Researcher: A phenylalanine on a strand, with arginines all around, marks this site on the KH_dom_type_1 domain-containing protein from Haemonchus contortus.

The target sequence is: MGPSDSDIASMSMSQIVSAMIERNEELKDPVMGKYINALVSKLPQTIADAVEADKRDRSLVIFGIPESASDVSSSRRQKEVEDKVTEVLDVLGVECRPVEVYRMGRPGGSRPRLIKLVLPSKSHWASALSNSYRLRNSGLSNVYIRKSLTREEREHEFRLR

The starting minibinder, 88 residues long, is: SDDEEYRELFYIIVVPVFEQLLKDFRALLREAKRLGVGSSRARAFFRKKAAEFRRVLKQPFSDETLDKLYEIVQEMMKTLKEEKKKLQ

The two are predicted to dock like this:
């Protein structure tokens, strides 16, 4: 008699893998051994993929904020971006300290660079998107926010055009 | 390269911004009608810019194309803002 379903449901991923290895030592199934080894070798990437997906689900892209003046230092440019994002969040009614705020790409082009904004939670992210209409009747009426896309979604969107 | 990735992202984002501008313009037309304010010049302008945007979108992917798309969107944003002020 093996462990109950509830016993298994309470196990960590590490405990499950260990149990599978131990069970296969008894069964001596080389094909199952290959599958277990493959699973173990893929776990670090699977965790990394999950972390990236979580961050993306809390990320926004901001369009329409002008670049800083050309003579402004790198640190001052970043401060100005952070201040502008604070103004955006005030209009959206979202109270938080952003996890990340930065211009995407190299400075010096003819178009304003998009701003990446990573929020502390999915709840903050959802509120920001839900309240994005508030920008239209504010001092930031030329500012647009969009959810961040996966690499696969970006490639799909680019191909359609 | 990272530069190419950022250009592609800009291209992907500018289209939804353009589409939202058209939605905002349609909302402006509804408000103008409710207030009895004429909007024919604004309507003609946006129609012309939308056609121009769609034509430029068919050109080869390049910084020049992206600059043109951005310029069109900027003109539409400016005009939308000006037309909103007329309704206040």

Modeller: That residue is the target's Phe63, and the binder faces it with helices 1 and 3. Every structure and outcome we discuss is a computed prediction, with nothing measured in an assay.

Researcher: The first trial changes the binder's lysine 84 to arginine, in helix 3. What happens?

Modeller: Predicted affinity is about the same, so Lys84 stays. The lysine hydrogen-bonds to the backbone of target Arg136. Arginine loses that bond and puts its positive charge near Arg136, at no evident cost.

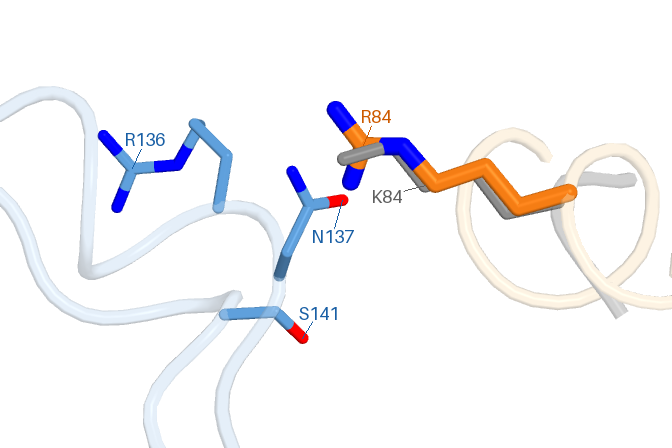
Lysine 84 (gray) to arginine (orange), with target Arg136, Asn137 and Ser141 in blue. Here and below, any dashes link polar atoms that lie close in one sampled model; a bond that most other predictions lack is treated as absent in the text.

Researcher: And aspartate 63 to serine, in the same helix?

Modeller: Predicted affinity decreases sharply, and Asp63 stays. The aspartate forms a salt bridge with target Arg111, which neutral serine cannot do. The serine variant has no reliably modelled binding position, so blaming the missing bridge is an inference.

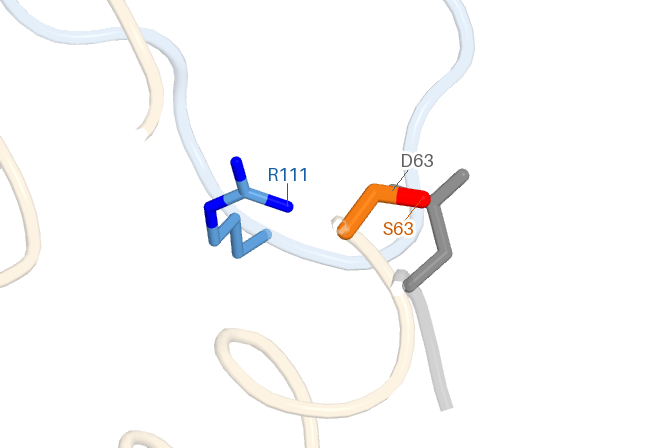
Aspartate 63 to serine, with target Arg111.

Researcher: What about tyrosine 6 to valine, in helix 1?

Modeller: Predicted affinity increases, making this the best design so far. Tyrosine lies against Met104 and Gly105 in a target loop, while valine touches only Met104. A compact hydrophobic group may fit that loop more comfortably, though the contacts alone don't explain the gain.

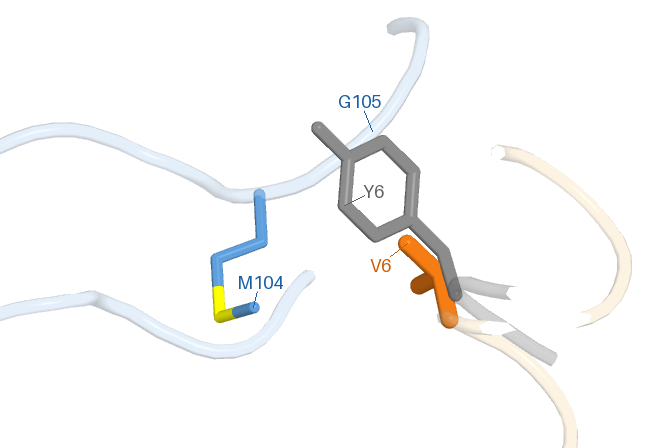
Tyrosine 6 to valine, with target Met104 and Gly105.

Researcher: With Val6 in place, what does proline 16 to aspartate do?

Modeller: It increases predicted affinity, and Asp16 is carried forward. Proline only grazes target Arg146 and Arg161, whereas aspartate forms a salt bridge with Arg146. That pairing probably helps, and helix 1 may also benefit from losing a proline, which cannot donate a backbone hydrogen bond.

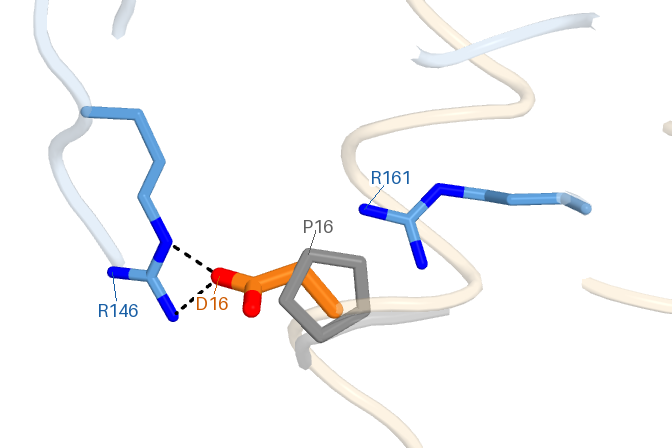
Proline 16 to aspartate, with target Arg146 and Arg161.

Researcher: How does methionine 77 to glutamine fare, in helix 3?

Modeller: Predicted affinity holds level, so Met77 remains. Both side chains rest against target Asn142, and glutamine adds a hydrogen bond to its backbone. That bond may only repay the cost of taking polar groups away from water.

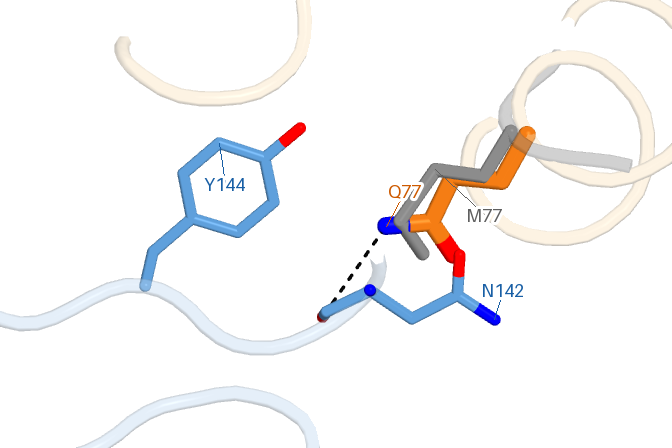
Methionine 77 to glutamine, with target Asn142 and Tyr144.

Researcher: And leucine 66 to valine, also in helix 3?

Modeller: There is little change in predicted affinity, and Leu66 stays. Valine preserves the contact with target Arg111, so a smaller group seems adequate. Elsewhere, binder Arg7 comes near the like-charged Arg111, and binder Glu8 stops packing against target Arg154.

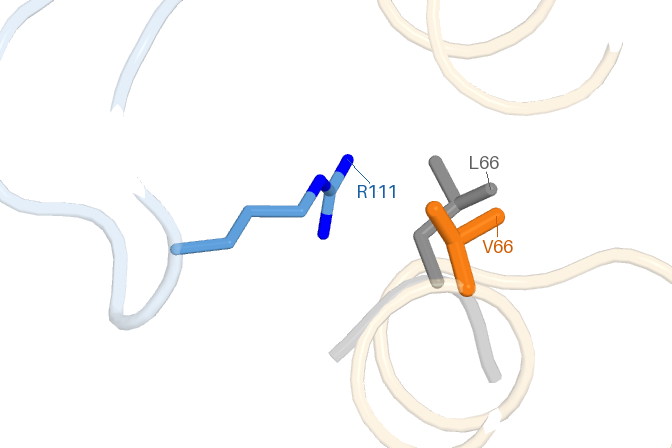
Leucine 66 to valine, with target Arg111.

Researcher: What comes of valine 15 to isoleucine, in helix 1?

Modeller: Predicted affinity is essentially unchanged, so Val15 is retained. Either residue leans on target Arg161, and the extra carbon finds no new partner.

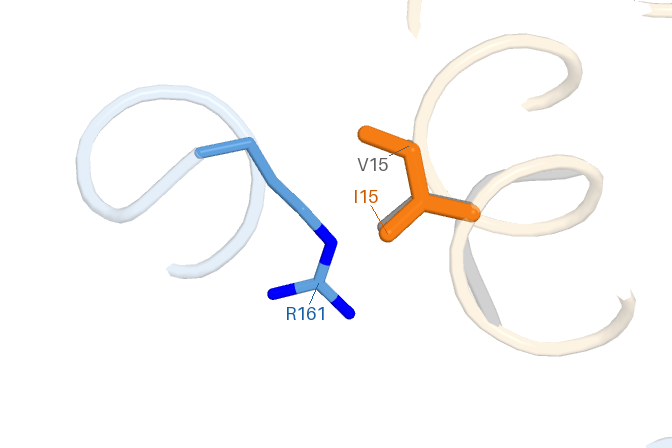
Valine 15 to isoleucine, with target Arg161.

Researcher: What about leucine 66 to phenylalanine?

Modeller: Predicted affinity decreases, and the replacement is dropped. The ring still meets target Arg111, but binder Leu9 loses its contact with target Val61. Since valine is tolerated at position 66, I infer that extra bulk there disturbs the packing of helix 1.

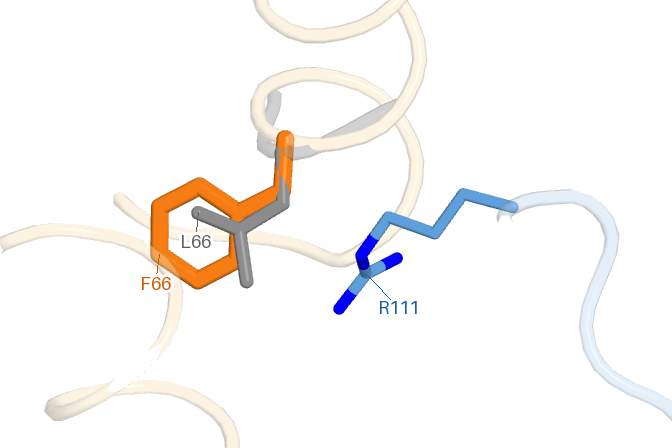
Leucine 66 to phenylalanine, with target Arg111.

Researcher: And methionine 77 to histidine?

Modeller: Predicted affinity roughly matches that of the best design so far, which keeps Met77. Histidine retains the contact with target Asn142, adds one with Ser141, and hydrogen-bonds to both backbones and the serine side chain. As with glutamine, extra bonds to this loop bring no clear gain.

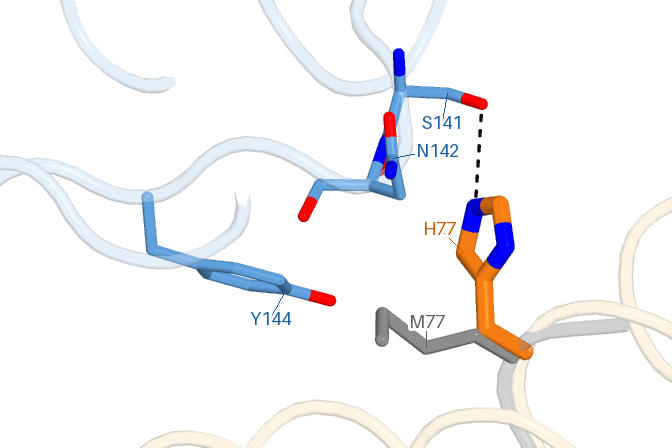
Methionine 77 to histidine, with target Ser141, Asn142 and Tyr144.

Researcher: What does aspartate 63 to arginine do?

Modeller: It brings a large decrease in predicted affinity, so Asp63 stays. Aspartate holds target Arg111 through a salt bridge and a backbone hydrogen bond, while arginine finds no lasting partner. The binder shifts, and its Glu8 loses target Arg154 and Phe158. Together with the serine result, this suggests that the negative charge helps anchor the binder.

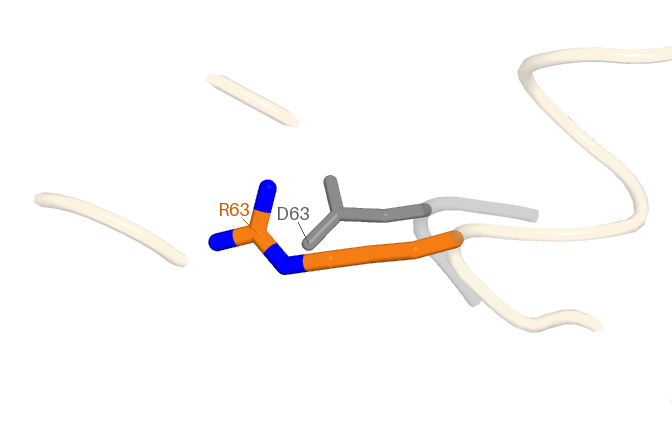
Aspartate 63 to arginine, with the old binder overlaid on the new pose and no target residue near enough to draw.

Researcher: How about aspartate 16 to glutamate?

Modeller: Predicted affinity decreases steeply, and Asp16 is kept. In place of the bridge to target Arg146, glutamate packs and pairs with target Arg154, and the binder sits differently. The charge is identical, so the likely cause is reach: one more carbon favors another partner.

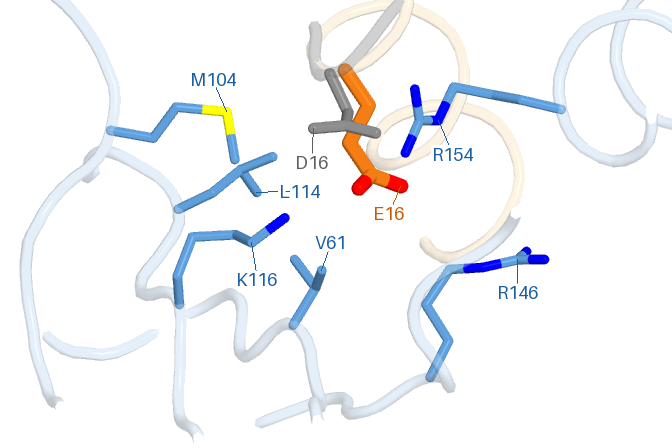
Aspartate 16 to glutamate, with the old binder overlaid on the new pose and target residues including Lys116, Arg146 and Arg154.

Researcher: And glutamate 5 to aspartate, early in helix 1?

Modeller: Predicted affinity hardly moves, so Glu5 remains. Glutamate bridges to target Arg151 and Arg154, while the shorter aspartate keeps only its packing and bridge with Arg154. Binder Lys84 also regains its bond to the backbone of target Arg136. The Arg151 bridge appears dispensable or compensated.

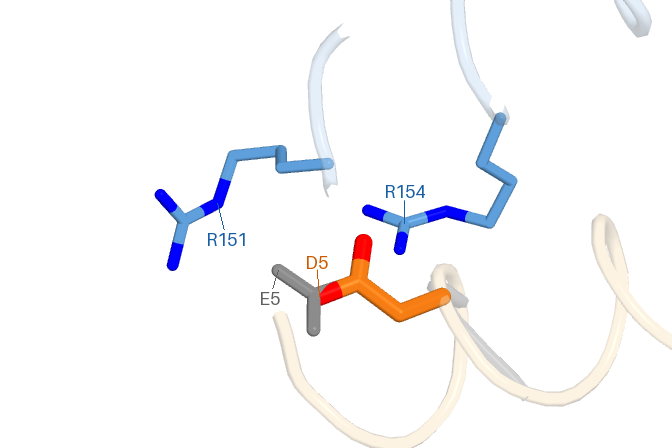
Glutamate 5 to aspartate, with target Arg151 and Arg154.

Researcher: What happens with valine 17 to alanine, further along that helix?

Modeller: Predicted affinity decreases, so Val17 stays. Valine touches both Phe63 and Tyr144 on the target's strands, but alanine reaches only Tyr144. Poorer coverage of Phe63 is a plausible cause, although binder Glu8 also loses its packing against target Arg154.

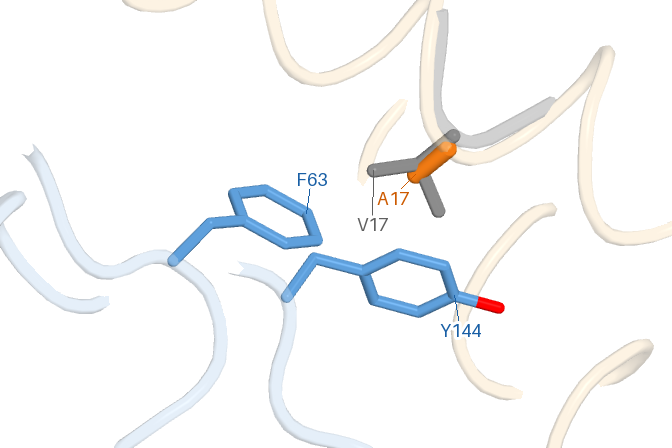
Valine 17 to alanine, with target Phe63 and Tyr144.

Researcher: And glutamine 20 to serine, a turn beyond?

Modeller: The replacement leaves predicted affinity much the same and is not kept. Glutamine just brushes target Tyr144, while serine hydrogen-bonds to target Arg146, and binder Asp3 gains packing against target Arg106. Perhaps Arg146, already paired with binder Asp16, benefits little from another partner.

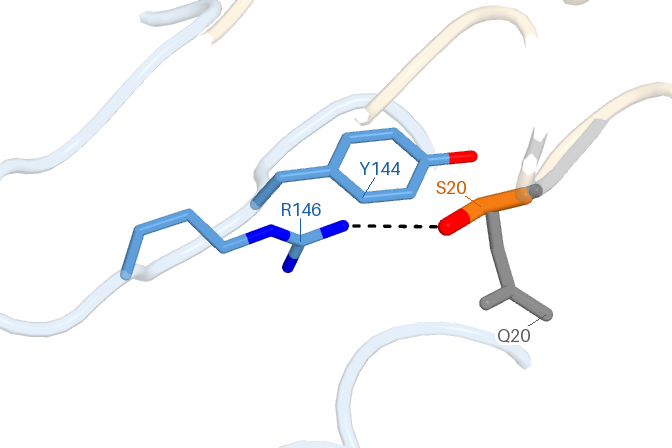
Glutamine 20 to serine, with target Tyr144 and Arg146.

Researcher: What about its neighbor, leucine 21 to threonine?

Modeller: Predicted affinity is steady, and Leu21 stays. Both residues only skim target Tyr144, which may be why a smaller, more polar side chain is tolerated.

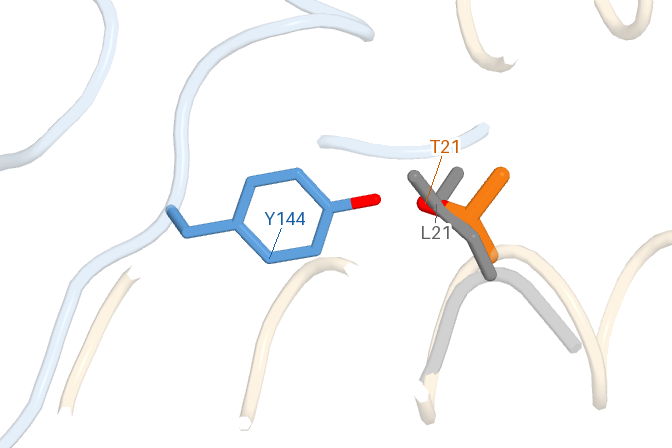
Leucine 21 to threonine, with target Tyr144.

Researcher: Which design is best overall?

Modeller: The one combining tyrosine 6 to valine with proline 16 to aspartate. Its predicted affinity is far above that of the starting design, and its interface is modelled with confidence.

Its sequence is: SDDEEVRELFYIIVVDVFEQLLKDFRALLREAKRLGVGSSRARAFFRKKAAEFRRVLKQPFSDETLDKLYEIVQEMMKTLKEEKKKLQ

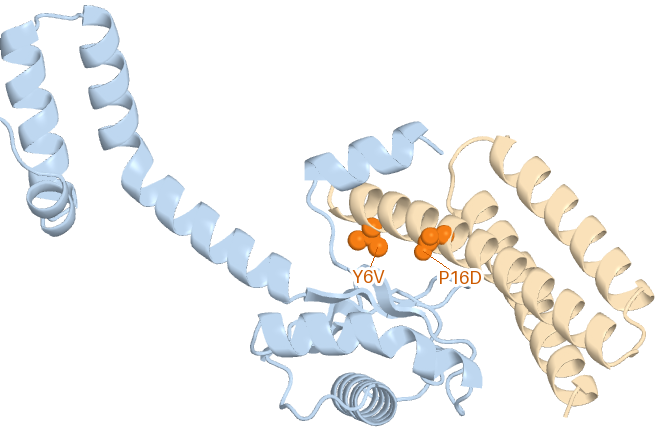
The final complex, with the target pale blue, the binder pale orange, and binder Val6 and Asp16 as orange spheres.

Researcher: So what does this target want from a binder?

Modeller: The predictions favor a hydrophobic center flanked by well-placed acids. Binder Leu9, Phe10, Ile13, Val14, Val17 and Tyr70 cover the patch formed by target Val61, Phe63 and Leu114, while binder Tyr11 and Ile12 meet target Phe158 and Arg161. Of these binder positions only 17 is varied, and it seems to need enough bulk to reach Phe63.

Around that center, the predictions favor aspartate at binder position 63 for target Arg111, aspartate at 16 for target Arg146, compact valine at 6, and leucine or valine at 66. They argue against removing or reversing the charge at 63, lengthening the acid at 16, trimming 17 to alanine, or putting phenylalanine at 66. Extra hydrogen bonds from positions 20 and 77 are tolerated but leave predicted affinity about where it is.